# Shaping a minibinder interface for a DUF4325 protein

The starting design is a 79-residue helical minibinder set against a DUF4325 domain-containing protein from Gammaproteobacteria.

Target: MMYQIDLAKDFSEFPFGRTSPEDGEFTGQRFRDNILKPAIERLKAGDKIDVNLDGIIVGIGSSFLSESFGGMVKKGYISKERLLEVLIITCEDEVYKREINKYINEAVVEEEA

Starting design: PSFEILKYIAKSFKSPEEFIEELEKILNEKGLYDEAEVIVKSYKKRGKLDEKFLEFIYWIIESIGLEEEVIELLKEVSS

The predicted pose of the binder on its target:
Amino acid sequence: MMYQIDLAKDFSEFPFGRTSPEDGEFTGQRFRDNILKPAIERLKAGDKIDVNLDGIIVGIGSSFLSESFGGMVKKGYISKERLLEVLIITCEDEVYKREINKYINEAVVEEEA
Amino acid sequence: PSFEILKYIAKSFKSPEEFIEELEKILNEKGLYDEAEVIVKSYKKRGKLDEKFLEFIYWIIESIGLEEEVIELLKEVSS
Repeated sequence: MMYQIDLAKDFSEFPFGRTSPEDGEFTGQRFRDNILKPAIERLKAGDKIDVNLDGIIVGIGSSFLSESFGGMVKKGYISKERLLEVLIITCEDEVYKREINKYINEAVVEEEA
Repeated sequence: PSFEILKYIAKSFKSPEEFIEELEKILNEKGLYDEAEVIVKSYKKRGKLDEKFLEFIYWIIESIGLEEEVIELLKEVSS
């Protein structure tokens, strides 16, 4: 089954910033924790997640993309290999697809002190 | 309302490009690099300074609590 996430409709028309509350309400941290993480946890074998960005008609910042998609790996919620396998980005702008792929591949699982 | 004032000031610039350039400069001088980034990206994507884009700009500057200050600085440089 392919689970659909529409960034504009399911989260915010104006996604912005890295972490809440310091960067506002609709940050990469909030999208990661409230939308992406629960969706990943519900996956069964063979399932995929499609995140559609085409409803966003403004720029999406590097901090948002890095904290949300890269942050899934950094927080240890999913391995980068598994995330790359299950995540599909629907976006007419290929630059975002490349940015997201880069942030996932560059992510290193955070260690607790 | 302050959004209506922002729309009026944006129209007083010679071009949308000049408005975006001055806004980027103001935000960068205040260390608001993420805000400047998304505004520039938005203009590149949209190719115009329409009402929905101005709504986004207002939302950004209001979210950081600087809408009055940024609008005043823009007003000072518009003419």

Every structure and effect on binding here is a computational judgment of a predicted interface, not a measurement.

The binder presents helices 3 and 4 to two target loops, one carrying Phe14 and Phe16, the other running from Ile56 to Gly61. Binder Val38, Phe56 and Trp59 supply hydrophobic packing, while its Asp34, Glu37, Lys41, Ser42 and Arg46 form hydrogen bonds.

## Charged residues beside the target's phenylalanines

E55D shortens a helix 4 glutamate that has no lasting target contact. The variant behaves as a binder equivalent to the start in the predictions. Asp55 only grazes target Phe14 and keeps the negative charge, so probably little changes. Glu55 stays.

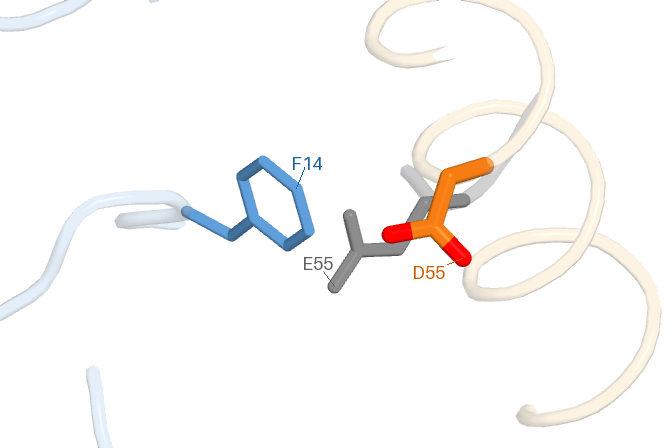
E55D beside target Phe14, with the old side chain gray, the new one orange and the target blue. Here and below, any dashes link polar atoms that lie close in one sampled model; only those that persist from model to model count as bonds in the text.

D34L replaces a helix 3 aspartate that rests on target Phe16 and hydrogen-bonds to target Ser63. With this change, the binder is expected to bind far less strongly. No reliable pose emerges, but leucine cannot make that hydrogen bond, a plausible cause.

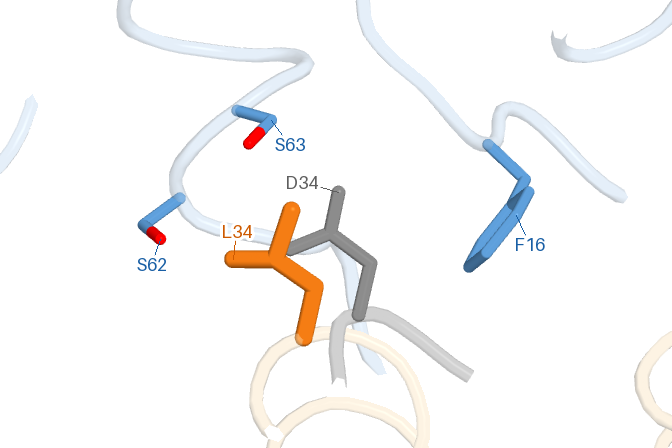
D34L with target Phe16, Ser62 and Ser63.

K52N alters a helix 4 lysine lying against target Phe14 and Ile57. Its predicted affinity, set against the start, comes out behind. The placement is uncertain, though asparagine may be too short to span both loops as lysine does.

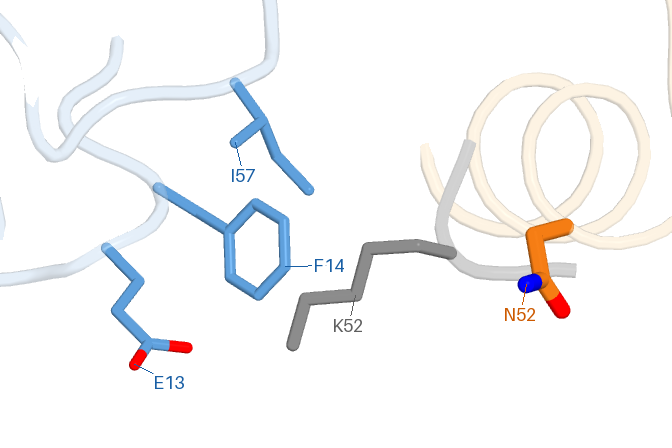
K52N with target Glu13, Phe14 and Ile57.

## Helix 3 along the target's loops

R46I+V77A changes a helix 3 arginine that hydrogen-bonds to the backbone of target Ile57, and a helix 5 valine outside the interface. The calculations indicate that the pair favors complex formation. Ile46 now nestles against target Ile57, while Ala77 makes no steady contact. Hydrophobic pairing may explain the gain, although neither change is tested alone. Both carry forward.

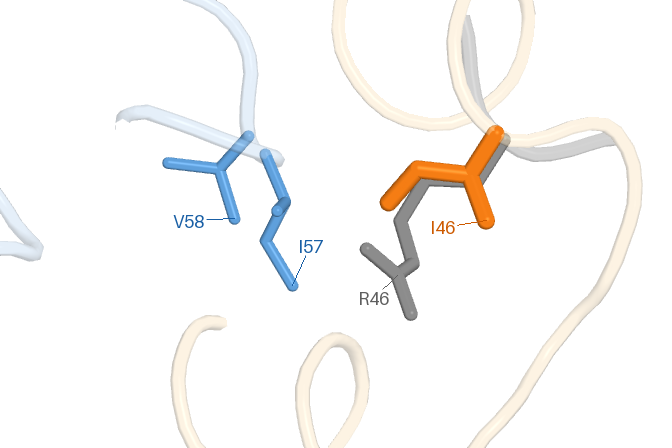
R46I with target Ile57 and Val58.

K45V replaces a helix 3 lysine that, in the best design so far, leans on target Ile57 and hydrogen-bonds to the backbone of target Ile56. Modelled affinity falls. Val45 scarcely reaches Ile57, suggesting that the site needs lysine's length, its polar tip or both.

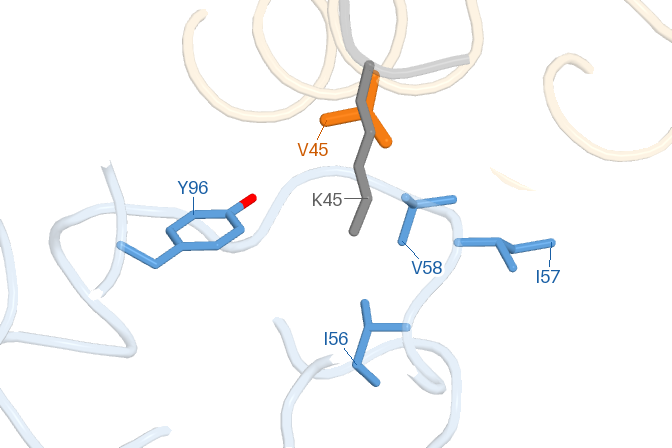
K45V with target Ile56, Ile57, Val58 and Tyr96.

V38L+K45L changes that lysine again, along with the helix 3 valine seated on target Phe16. The variant is predicted to behave as a severely compromised binder, and has no dependable pose. Leucine may crowd position 38 and offers no side-chain hydrogen bond at 45, but the effects cannot be separated.

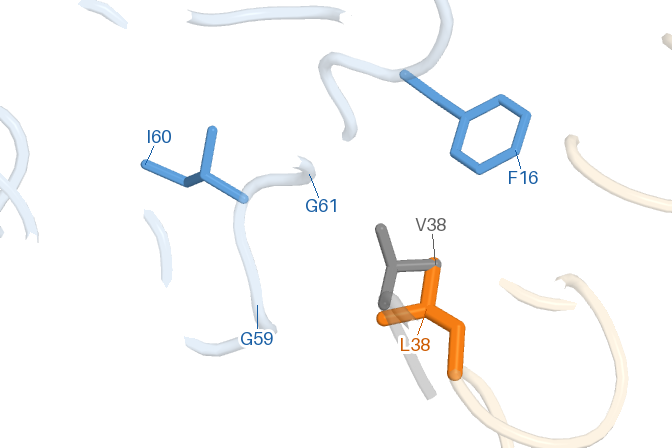
V38L with target Phe16, Gly59, Ile60 and Gly61.

## Aromatic packing and polar anchors

K41L+F56H involves both helices. Binder Lys41 forms a salt bridge with target Glu99 and a hydrogen bond to the backbone of target Ile60, while binder Phe56 meets target Phe14 and Val58. So changed, the binder is expected to bind less strongly. His56 keeps both partners, but Leu41 merely brushes target Gly59 and Ile60. Binder Lys52 also loses target Glu13 and Phe14, binder Trp59 loses target Phe16, and binder Asp34 nears the like-charged target Asp23. The missing polar anchor may contribute to this wider shift.

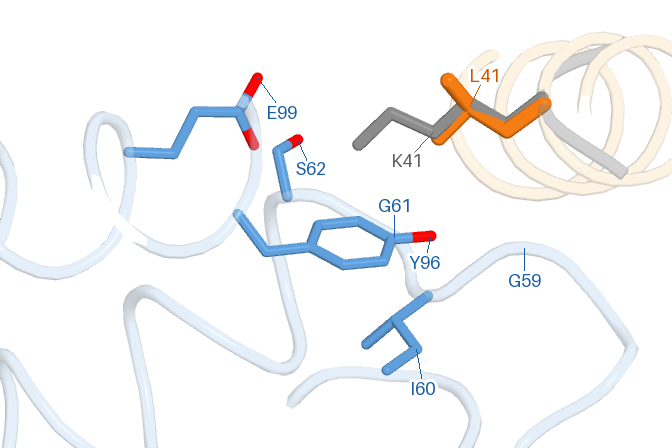
K41L with target Gly59, Ile60 and Glu99 among its neighbors.

W59Q exchanges the helix 4 tryptophan that covers target Phe14 and Phe16. Computed affinity comes out behind that of the best design so far. Gln59 touches Phe14 and hydrogen-bonds to its backbone, but neither it nor binder Asp34 now contacts Phe16. A new hydrogen bond apparently cannot replace a broad aromatic surface.

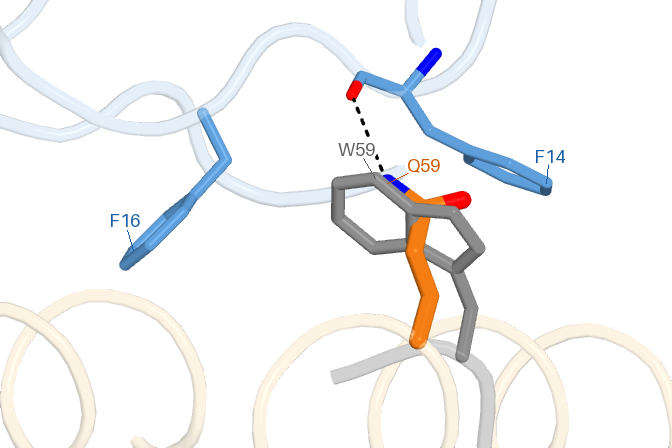
W59Q with target Phe14 and Phe16.

D34T+S42Y alters the aspartate that engages target Phe16 and Ser63, plus a helix 3 serine that sits against target Val58 and bonds to the backbone of target Gly59. The calculations indicate that this strongly disfavors complex formation. No trustworthy pose results. Tyrosine may be too bulky so near the target backbone, though losing Asp34 could also be responsible.

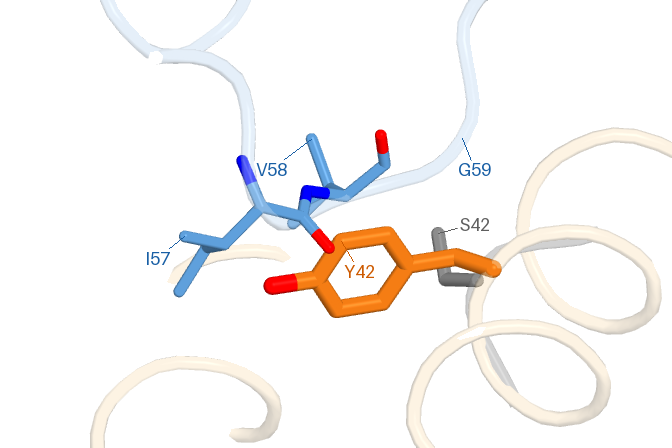
S42Y laid onto the earlier design's pose, with target Ile57, Val58 and Gly59.

## The binder's body and the interface rim

I5E+Y43F changes residues in helices 1 and 3, neither in steady contact with the target. Predicted affinity rises, and both changes carry forward. The new residues also lack steady target contacts, so the interface does not explain the gain.

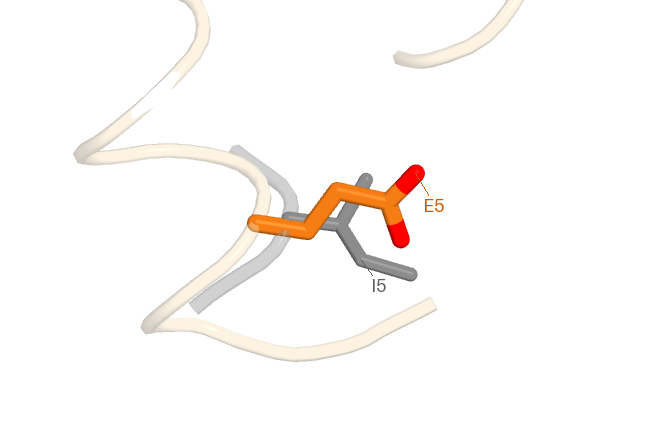
I5E, with no target residue near enough to be drawn.

S63L replaces the binder's Ser63, a helix 4 residue with no regular target partner. In the predictions, the variant behaves as a greatly improved binder and becomes the best design so far. Leu63 reaches target Phe16 and Asp23, and binder Ile60 now meets Phe16 too. The larger nonpolar side chain probably helps enclose that aromatic ring and shield it from water.

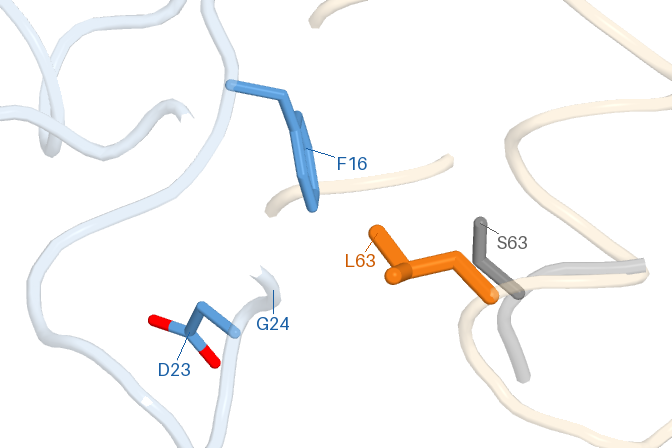
S63L with target Phe16, Asp23 and Gly24.

## Around target Gly59 and Phe16

S42T+I60M changes the serine beside target Val58 and Gly59, and the helix 4 isoleucine on target Phe16. With these changes, the binder is expected to bind far less strongly. Both new residues keep the old contacts, including the hydrogen bond, leaving the loss unexplained.

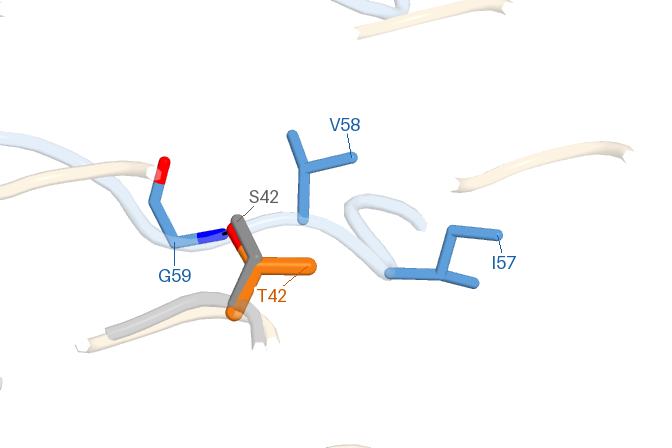
S42T with target Ile57, Val58 and Gly59.

S42E+E55P alters the same serine and the glutamate that now skims target Phe14. Modelled affinity comes out far behind that of the best design so far. The binder finds no convincing placement. Glutamate may force a charge against the target backbone, and proline may disrupt helix 4; either could suffice.

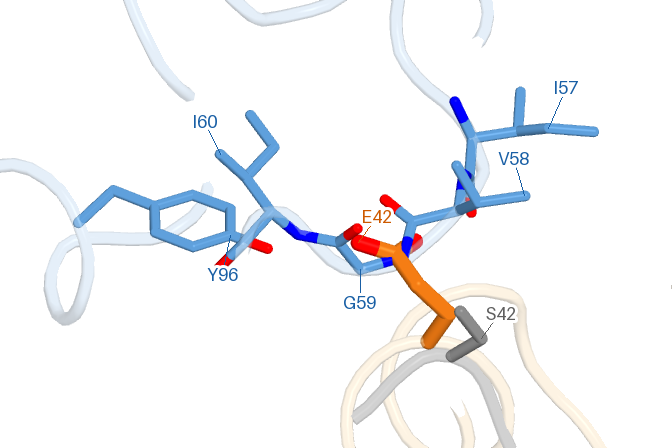
S42E laid onto the earlier design's pose, with target Ile57 to Ile60 and Tyr96.

V38Q+W59F changes two residues resting on target Phe16, the tryptophan also covering target Phe14. The calculations indicate that complex formation is strongly disfavored. Gln38 keeps Phe16 and adds hydrogen bonds to the backbones of target Pro15 and Gly59. However, binder Phe59 reaches only Phe14, binder Asp34 leaves Phe16, and binder Glu37 leaves target Gly61. The added contacts probably cannot repay a buried polar group and a smaller ring together.

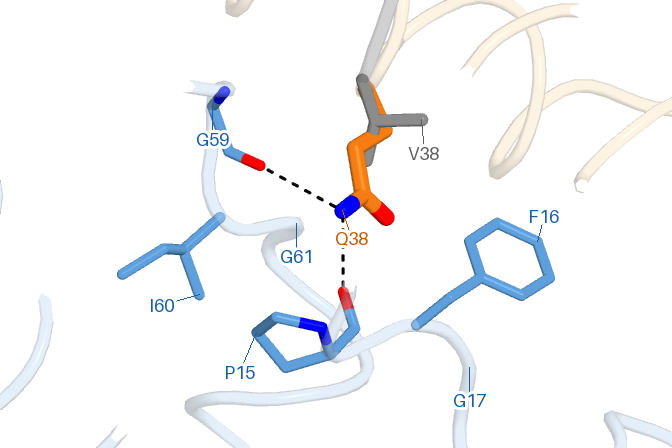
V38Q with target Pro15 to Gly17 and Gly59 to Gly61.

E35I+I60F replaces two more partners of target Phe16, on helices 3 and 4. Predicted affinity falls sharply. Both replacements still touch Phe16, but binder Lys52 loses its salt bridge to target Glu13 and its packing against target Phe14 and Ile57. The bulkier Phe60 may push helix 4 out of place, though it is not tested alone.

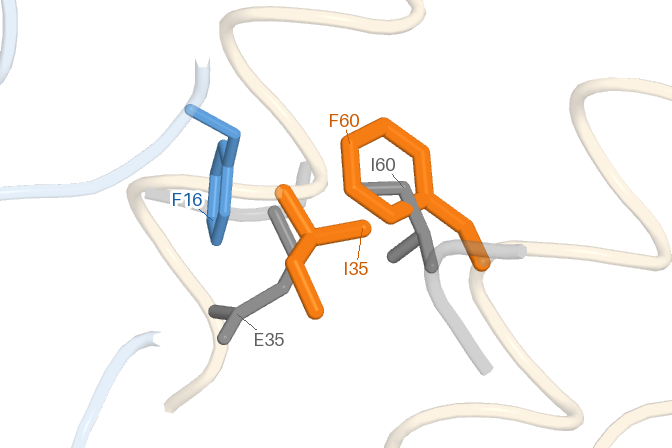
E35I+I60F with target Phe16.

E35V changes only the glutamate beside target Phe16. The variant is modelled as about equivalent to the best design so far, and Glu35 stays. Val35 keeps the contact, suggesting that charge matters little here and casting more suspicion on Phe60 in the previous design.

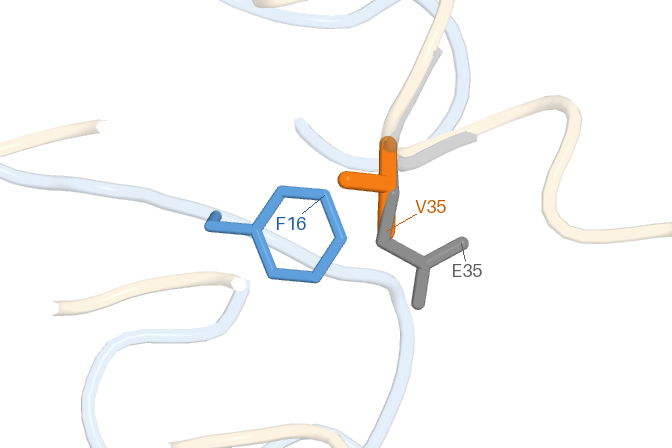
E35V with target Phe16.

E35Q+W59S changes that glutamate and the tryptophan spanning target Phe14 and Phe16. This binder is expected to bind less strongly. Gln35 holds its contact, but Ser59 hardly reaches Phe14. Binder Glu55 settles against Phe14, while binder Leu63 trades Phe16 for target Gly24. Since position 35 tolerates valine and W59Q alone lowers predicted affinity, losing tryptophan is the likelier cause.

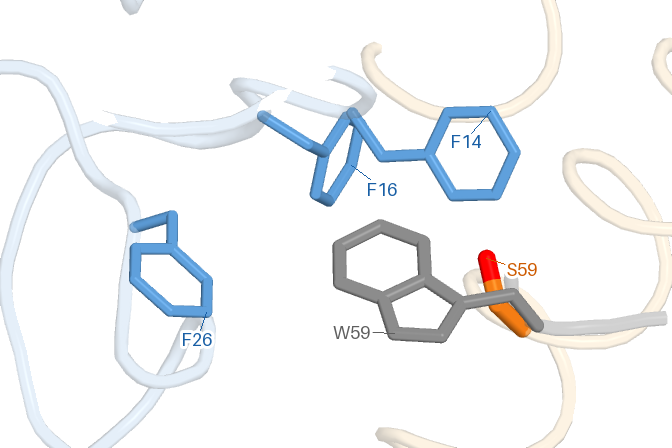
W59S with target Phe14, Phe16 and Phe26.

## What this target wants from a binder

The best design overall carries I5E+Y43F+R46I+S63L+V77A. It is predicted to bind far better than the start, through a confidently modelled interface.

Final design: PSFEELKYIAKSFKSPEEFIEELEKILNEKGLYDEAEVIVKSFKKIGKLDEKFLEFIYWIIELIGLEEEVIELLKEASS

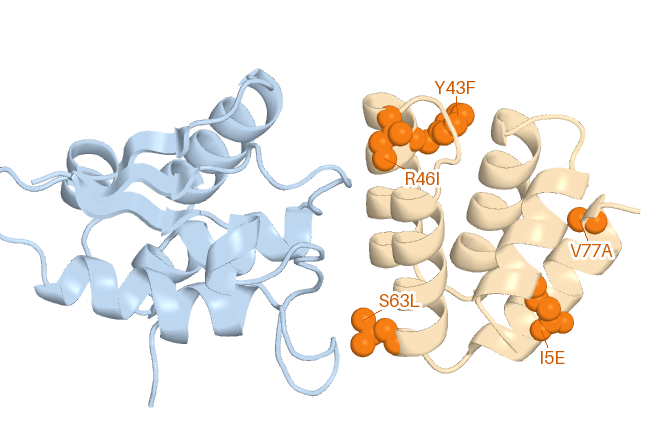
The final complex, with the target pale blue, the binder pale orange and side chains that differ from the start as orange spheres.

The predictions favor a close-fitting hydrophobic cover over target Phe14 and Phe16. Binder Trp59 spans both rings, Phe56 joins it at the first, and Val38, Ile60 and Leu63 gather around the second. Binder position 35 accepts glutamate or valine, and 55 either acidic residue.

They also favor keeping the binder's polar anchors: Asp34 at target Ser63, Lys41 at target Glu99, a small Ser42 at target Gly59, and long lysines at 45 and 52 beside target Ile57. Binder Glu37 bonds to target Ser62 but is never varied.

The predictions argue against leucine at binder position 34, shorter side chains at 45 or 52, and smaller ones at 59. Enlarging 38 or 42, replacing 41, 56 or 60, and putting proline in helix 4 also look unfavorable, though that evidence comes only from paired changes.